# Nanobody substitutions against an actinomycete DUF3885 protein

The site on this DUF3885 domain-containing protein from Actinomycetes posed a problem of mixed chemistry. Acidic loops lay among arginines and aromatic side chains, so a binder had to accommodate both signs of charge while covering nonpolar surface. All structures were computed, and each change in binding reflects how a prediction model scored the interface, with nothing measured.

Target sequence: MTEDEVLALSALWRTRWGGSPVANELPARHADRWVRFHSLPESKRYAETEEEYGVVLGRHRCVLAELGARQGLYVIAGYFADARVGASPDPRVHPGAVPWLTIEPSERSYFEIPLTLWVARASFDGHALDPLLRRVADDDLGNVIIAPPDLKWLYHPYDGGADVIAPTVQERDALRRRHADWLSAHPSGL

Starting nanobody (VHH): QVQLQESGGGLEQPGGSLRLSCATSGVPLRDVKVGWYRQAPGKQRELVATFLGRRITLYADFVEGRFTISRDNAKNTVYLQMNGLRPEDTAVYYCHAKPRRGYDLLSISYWGQGTQVTVSS

Structure prediction before any mutation:
Amino acid sequence: MTEDEVLALSALWRTRWGGSPVANELPARHADRWVRFHSLPESKRYAETEEEYGVVLGRHRCVLAELGARQGLYVIAGYFADARVGASPDPRVHPGAVPWLTIEPSERSYFEIPLTLWVARASFDGHALDPLLRRVADDDLGNVIIAPPDLKWLYHPYDGGADVIAPTVQERDALRRRHADWLSAHPSGL
Amino acid sequence: QVQLQESGGGLEQPGGSLRLSCATSGVPLRDVKVGWYRQAPGKQRELVATFLGRRITLYADFVEGRFTISRDNAKNTVYLQMNGLRPEDTAVYYCHAKPRRGYDLLSISYWGQGTQVTVSS
Repeated sequence: MTEDEVLALSALWRTRWGGSPVANELPARHADRWVRFHSLPESKRYAETEEEYGVVLGRHRCVLAELGARQGLYVIAGYFADARVGASPDPRVHPGAVPWLTIEPSERSYFEIPLTLWVARASFDGHALDPLLRRVADDDLGNVIIAPPDLKWLYHPYDGGADVIAPTVQERDALRRRHADWLSAHPSGL
Repeated sequence: QVQLQESGGGLEQPGGSLRLSCATSGVPLRDVKVGWYRQAPGKQRELVATFLGRRITLYADFVEGRFTISRDNAKNTVYLQMNGLRPEDTAVYYCHAKPRRGYDLLSISYWGQGTQVTVSS
């Protein structure tokens, strides 16, 4: 991505979503179009076998496909420049990523130091996102947001599942009904 | 309800070692993020070491490679191995827990009562 493309992303994000792209804050801001899916049966948080990783990755790919993920996706991820490991993108996991912006922590943040967001363009092509999604599943990569070129929906995978902000309330409801078995048993959907 | 109990503090000589423990109860350790902070007399509480992810750790600059944070999920305990102790490491050491995403009943942070570390000649 060029500097002009990064500026265009910033302008589009400001127009479509507003606010800072802190992934864990999106559900509260867009609750009317939000649904959360868990990654494993019984709300198990972490995969322990390759079979379980297959379930985690399969659920992510399934929902992304149903959202209409195709070409030109934005793939956003957070990195800690001051960390000993994972301070910047691994090209095999987040290829072509460039810096976008830095988020300062607040009292409500799950992070304690500034978080630098990097962004790449990617195509949704079979298993192409699996290396990145696997890092997310292991809690080795955070603040991940996957979105189409027009930013009409947001997909936030995390180490226990994914948050979806659907394009409409109706599409959110359809996703929720289709994957009822992936929902939390918790009364608030978390 | 998450509860934290620190232990392992004490008096040590410069260059000595201590191992602090933070026993966590009320939730499995894998469902919380736990870190170590310290507060010296007359100073603000400051980060010493924390997990940013399962395998990603952060250390304050003053640690200078002397301390190591680790955890044992089976014992529900987080550790701070402190080597090469200096007089300026004298402080009360606290563990701090913050719930991971998706655990909304524990969206606030929790502090232990602290354990005193004193490094003197």

Numbering ran sequentially along each chain, without an antibody scheme. All substitutions were in the binder, and each mutant was built on and compared with the current lead, initially the starting nanobody.

## CDR3 beside target Arg45 and Tyr46

The mutant p.Arg100His ranked about the same as the start and was not kept. In CDR3, Arg100 had rested against target Arg45, hydrogen-bonded to Tyr46 and formed salt bridges with Asp139 and Asp159. The shorter, mostly neutral histidine made only a hydrogen bond to Asp139, suggesting that those salt bridges were dispensable.

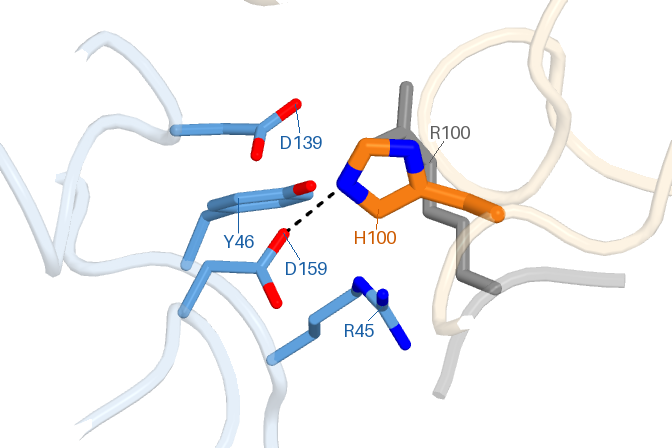
The p.Arg100His site, with the old side chain in gray, the new one in orange and target Arg45, Tyr46, Asp139 and Asp159 in blue. Here and below, any dashes link polar atoms that lie close in one sampled model; the text counts only contacts that most of the models share.

With p.Arg100Lys, computed binding went up, making this the current lead. Lysine retained the contacts with target Arg45 and Tyr46, though neither salt bridge. Elsewhere, binder Asp61 paired with target Arg84, Lys98 bonded to the backbone of target Glu107, and Arg101 met target Tyr110. The slimmer cation may have let the surrounding interface settle.

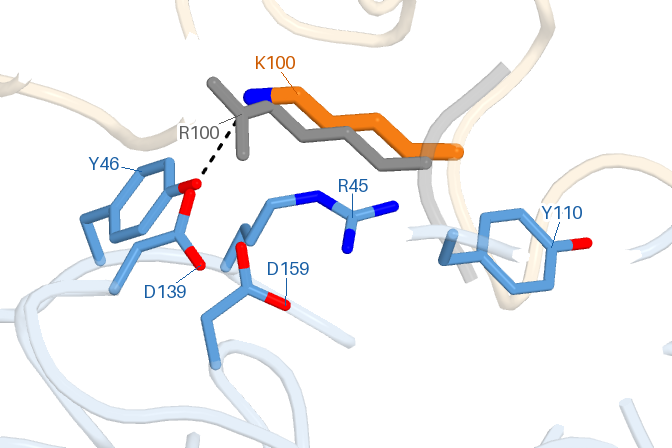
The p.Arg100Lys site with target Arg45, Tyr46, Tyr110, Asp139 and Asp159.

The combination p.Lys100Pro + p.Arg101Ser + p.Asp104Glu + p.Ser109Pro came out behind in the prediction and was dropped. Pro100 lost the hydrogen bond to target Tyr46. Arg101 had reached target Asn24, Arg36, Tyr110, His156, Tyr158 and Asp163, whereas serine kept only Tyr158 and a backbone bond to Arg45. Glu104 gained a salt bridge with target Arg36, Pro109 made no lasting contact, and the pose shifted. Shortening residue 101 was a plausible cause, but was not isolated.

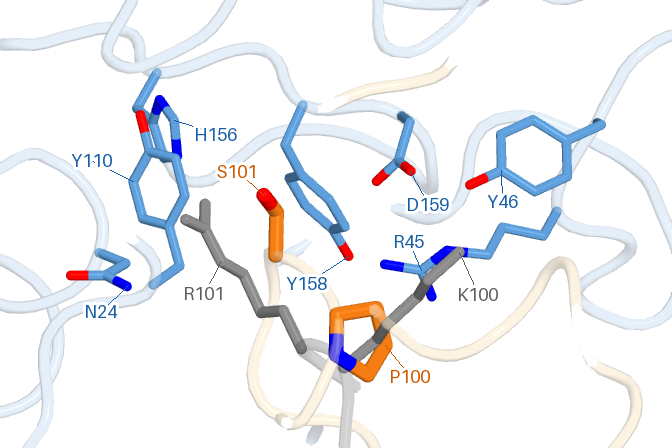
The p.Arg101Ser and p.Lys100Pro sites with target Asn24, Arg45, Tyr46, Tyr110, His156, Tyr158 and Asp159.

## CDR1, CDR2 and the target's charged loops

The pair p.Lys33Pro + p.Arg55Thr underperformed in silico and was discarded. In CDR1, Lys33 had formed a salt bridge with target Glu112 and bonded to the Tyr110 backbone, while proline only grazed Tyr110. In CDR2, Thr55 replaced a salt bridge to target Asp140 with hydrogen bonds. Removing cations that faced acids probably hurt, though either substitution could have been responsible.

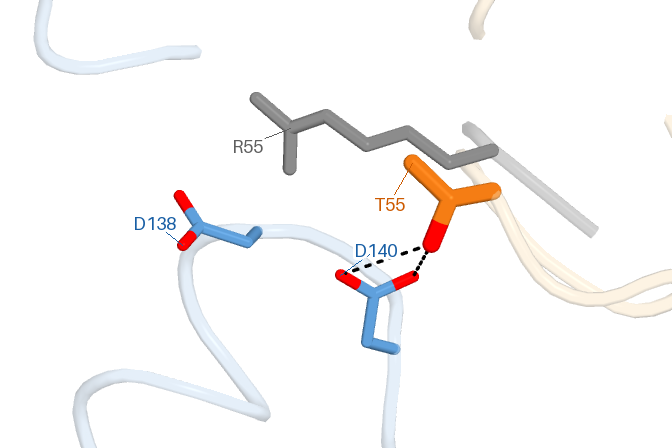
The p.Arg55Thr site with target Asp138 and Asp140.

Next, p.Tyr59Val ranked better and became the current lead. Both residues bonded to target Arg84 through their backbone, which required no aromatic ring. Binder Glu64 gained a salt bridge with Arg84, Thr50 met target Glu112, and Pro99 made a backbone bond to target Tyr110. The smaller side chain may have eased the framework's approach to Arg84.

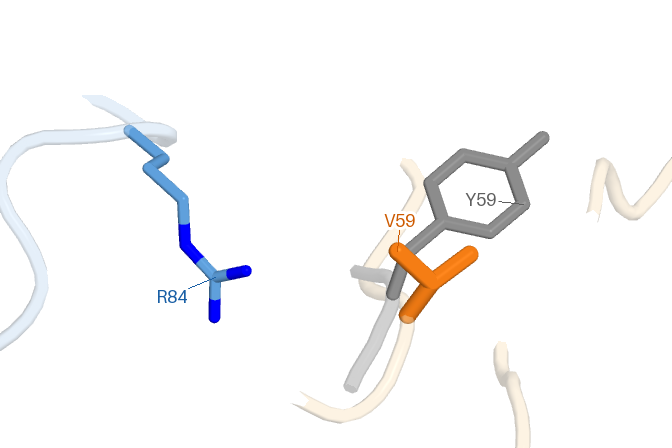
The p.Tyr59Val site with target Arg84.

The mutant p.Gly53Leu + p.Tyr103Leu was superior by the score and was carried forward. Gly53 had scarcely reached target Asp139, but leucine lay against Phe80, Asp139 and Asp140, and neighboring binder Leu52 gained target Ile113. In CDR3, residue 103 exchanged a faint contact with target Arg45 for packing on Trp34. Filling the space beside Phe80 was a reasonable explanation, although the substitutions were not separated.

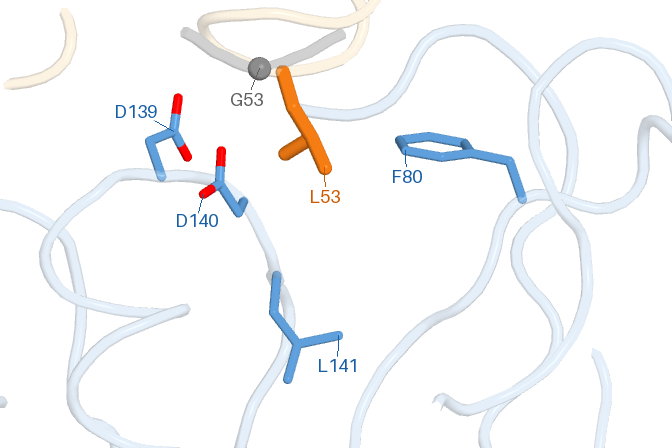
The p.Gly53Leu site with target Phe80, Asp139, Asp140 and Leu141.

## Around target Tyr110 and Ile113

Computed binding held level with p.Lys98Tyr, which was not adopted. Lys98 in CDR3 had bonded to the backbone of target Glu107 and Ser109 and leaned on Tyr110. Tyrosine bonded instead to Asn24 and the Arg108 backbone, packing against Ser109 and Tyr110. One set of contacts apparently compensated for the other.

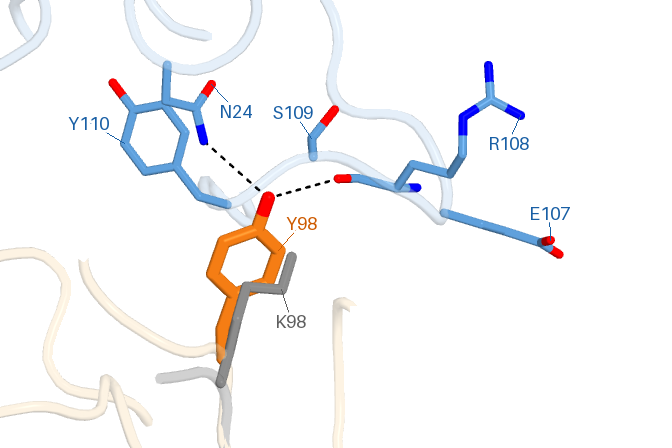
The p.Lys98Tyr site with target Asn24, Glu107, Arg108, Ser109 and Tyr110.

The combination p.Arg30Asp + p.Leu58Tyr + p.Leu106Glu + p.Ser107Pro came out ahead in the prediction and became the current lead. Arg30 had only brushed target Arg45 and Tyr46, whereas Asp30 packed on Tyr46 and removed a positive charge near Arg45. Tyr58 covered target Ile113, as leucine had. Glu106 had no stable partner, and Pro107 gave up a hydrogen bond to target Tyr110. The charge reversal or the broader ring may have helped, but neither could be credited alone.

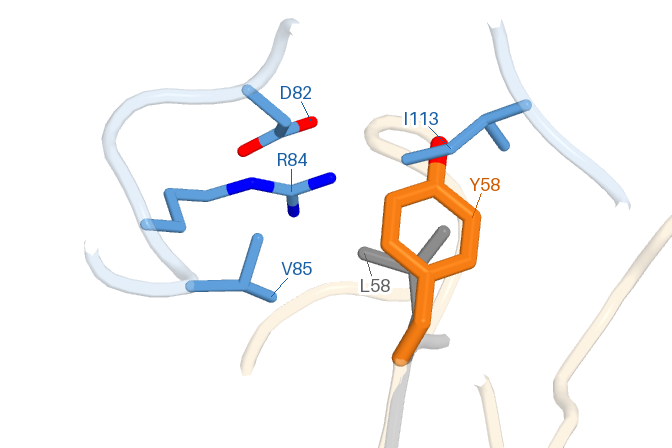
The p.Leu58Tyr site with target Asp82, Arg84, Val85 and Ile113.

Computed binding went down with p.Tyr58Asn, so tyrosine stayed. Asparagine still touched target Ile113, but a small polar amide was probably a poorer cover for that hydrocarbon side chain. Binder Leu52 also lost target Val85, and Val59 its bond to target Arg84.

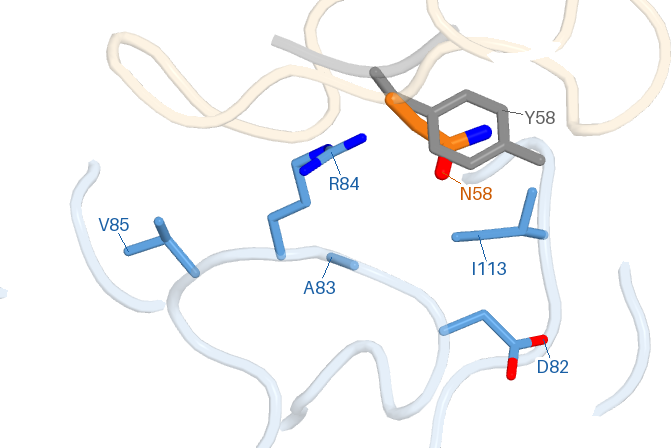
The p.Tyr58Asn site with target Asp82, Ala83, Arg84, Val85 and Ile113.

For p.Lys98Leu, the ranking was essentially unchanged, and the current lead stood. Leucine gave up lysine's hydrogen bonds to the backbone of target Glu107, Arg108 and Ser109, yet still lay on Tyr110. Lysine, tyrosine and leucine all shared that packing, which perhaps mattered more than charge.

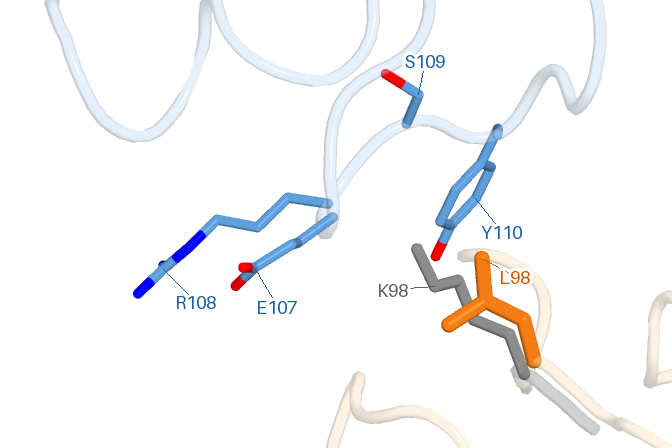
The p.Lys98Leu site with target Glu107, Arg108, Ser109 and Tyr110.

## The CDR2 tip and the CDR3 flank

The mutant p.Leu52Tyr + p.Leu53Pro + p.Arg101Ser + p.Ser109Lys ranked far worse and was dropped. Tyr52 kept leucine's contacts with target Phe80, Val85 and Ile113 and added hydrogen bonds to Glu112, but Pro53 lost Phe80. Ser101 made only a hydrogen bond to target Arg36, abandoning Asn24, Arg45, Tyr110, His156 and Tyr158. Lys109, like serine, scarcely met target Glu107. Lost packing at binder positions 53 and 101 was the likeliest explanation, with their shares unresolved.

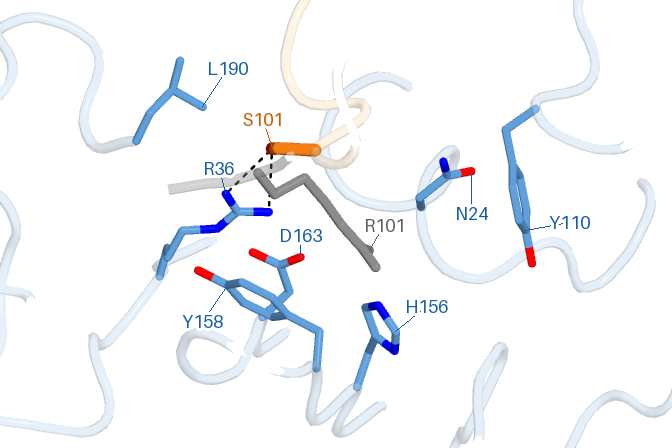
The p.Arg101Ser site with target Asn24, Arg36, Tyr110, His156, Tyr158, Asp163 and Leu190.

On its own, p.Ser109Asp performed comparably in silico and was not retained. Either side chain only skimmed target Glu107, probably too loosely for the added negative charge to matter.

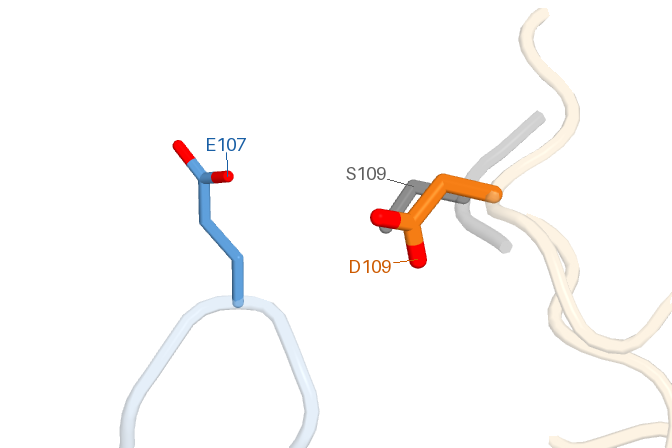
The p.Ser109Asp site with target Glu107.

The substitution p.Arg54Ile was inferior by the score, and arginine remained. Isoleucine preserved both the packing on target Tyr46 and Asp139 and the backbone hydrogen bonds to Asp139, so local contacts did not explain the result. Arginine's charge may have suited the acidic target loop from Asp138 to Asp140 even without a steady salt bridge.

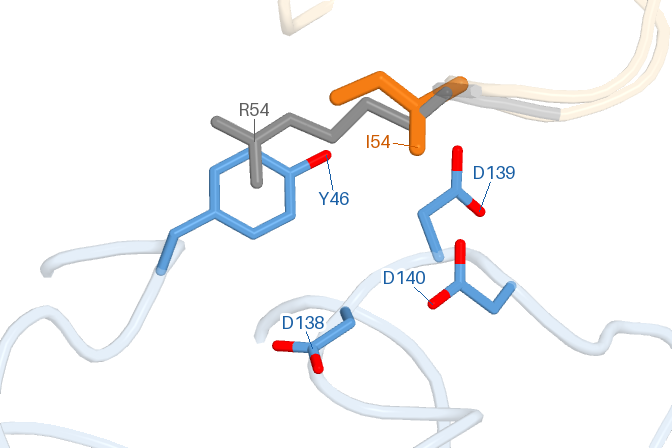
The p.Arg54Ile site with target Tyr46, Asp138, Asp139 and Asp140.

## CDR3 and the edges of the site

The pair p.Asp31Gly + p.Leu103Pro came out even in the prediction and was set aside. Gly31 lost the salt bridge to target Arg45. Leu103, by then only grazing target Arg45 and Leu190, gave way to a proline packed on His38 and Ser43, while binder Asp104 lost its packing on target His186. These changes may have offset one another or each mattered little.

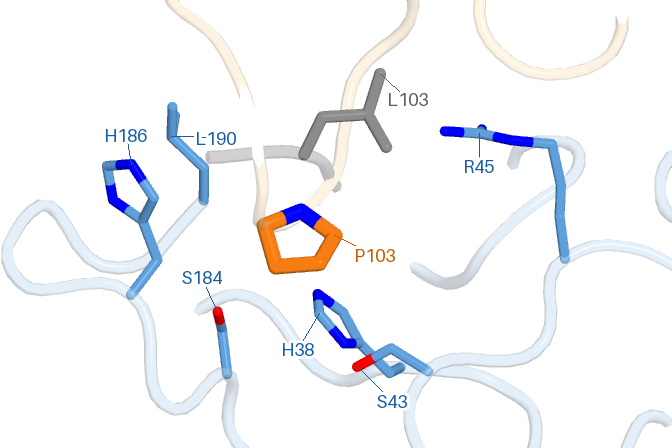
The p.Leu103Pro site with target His38, Ser43, Arg45, Ser184, His186 and Leu190.

Tried on this later lead, p.Lys98Tyr ranked about the same and was not kept. Tyrosine retained the bond to the target Arg108 backbone and packed on Ser109 and Tyr110. Binder Leu52 lost target Val85 and Val59 lost target Arg84, which cautioned against blaming those same losses for the p.Tyr58Asn result.

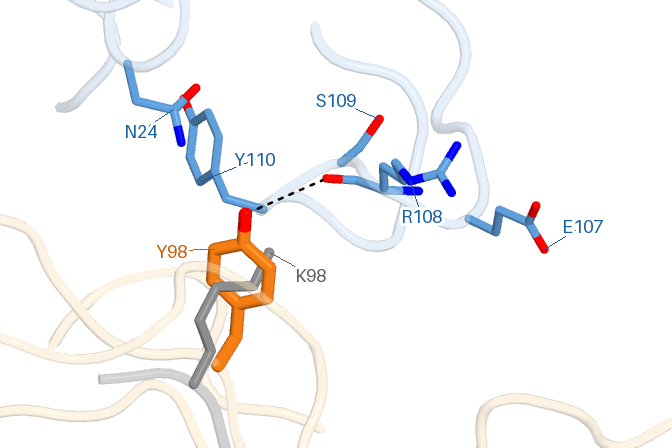
The p.Lys98Tyr site with target Asn24, Glu107, Arg108, Ser109 and Tyr110.

With p.Leu103Ala, computed binding barely moved, and leucine stayed. Alanine brushed target Arg45 much as leucine had. This tolerance suggested that Leu103 contributed little here, and pointed indirectly to Leu53 as the more useful half of their joint introduction.

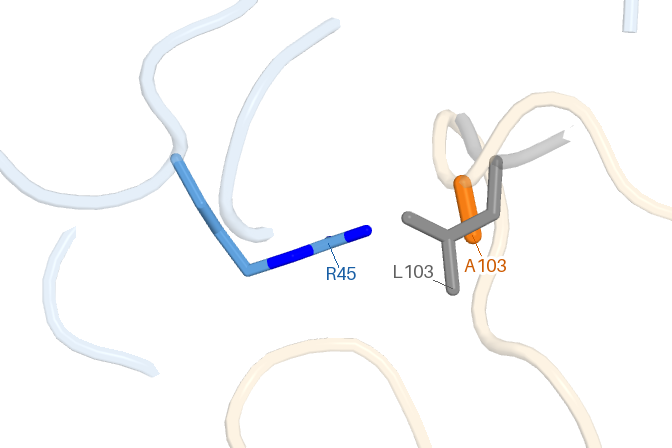
The p.Leu103Ala site with target Arg45.

The mutant p.Pro99Asp was about equivalent by the score and was not adopted. Aspartate kept proline's backbone hydrogen bond to target Tyr110, an interaction that evidently did not need the ring.

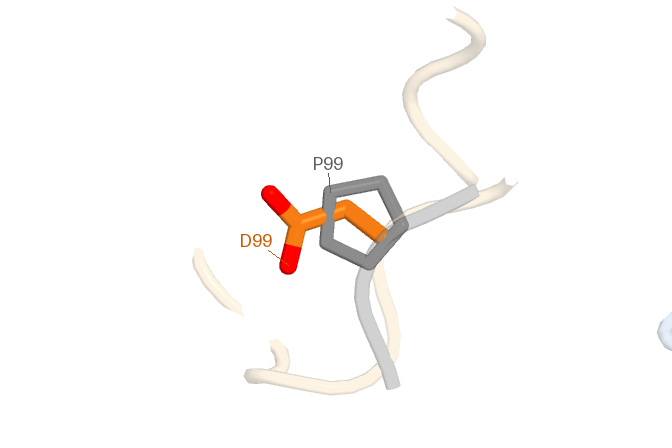
The p.Pro99Asp site, with no target residue near enough to be drawn.

## What the target asks of a binder

The best design overall carried p.Arg30Asp + p.Gly53Leu + p.Leu58Tyr + p.Tyr59Val + p.Arg100Lys + p.Tyr103Leu + p.Leu106Glu + p.Ser107Pro. It ranked far better than the start, and its interface was predicted with confidence.

Final nanobody: QVQLQESGGGLEQPGGSLRLSCATSGVPLDDVKVGWYRQAPGKQRELVATFLLRRITYVADFVEGRFTISRDNAKNTVYLQMNGLRPEDTAVYYCHAKPKRGLDLEPISYWGQGTQVTVSS

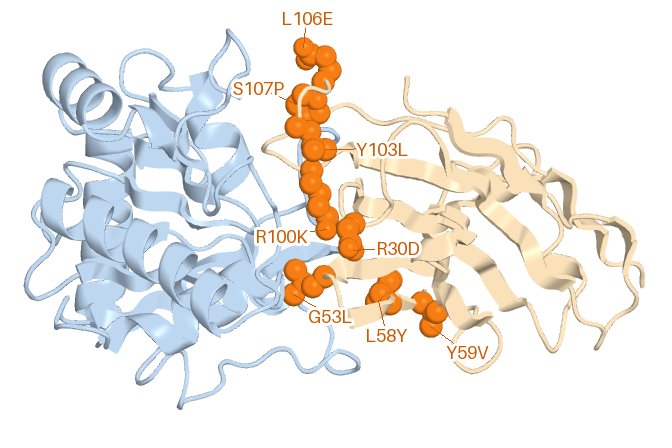
The final complex, with the target in pale blue, the binder in pale orange and side chains that differ from the start as orange spheres.

The predictions favored a nonpolar CDR2 surface, with binder Leu52, Leu53, Ile56 and Tyr58 covering target Phe80, Val85 and Ile113. Beside it, they favored cations facing acids: binder Arg54 and Arg55 at target Asp139 and Asp140, and Lys33 at target Glu112. Valine was preferred to tyrosine at binder position 59, where framework Asp61 and Glu64 paired with nearby target Arg84.

In CDR3, lysine was preferred at position 100, against target Arg45 and Tyr46. The long Arg101 side chain appeared to anchor the loop at target Tyr110, His156 and Tyr158, although it was never replaced alone. Position 98 accepted varied side chains that packed on target Tyr110, and binder positions 99, 103 and 109 tolerated the single substitutions tried.

The predictions argued against asparagine at binder position 58 and isoleucine at 54. Less directly, they discouraged shortening Arg101, placing proline at 53 or 100, and removing the charges at 33 and 55 together.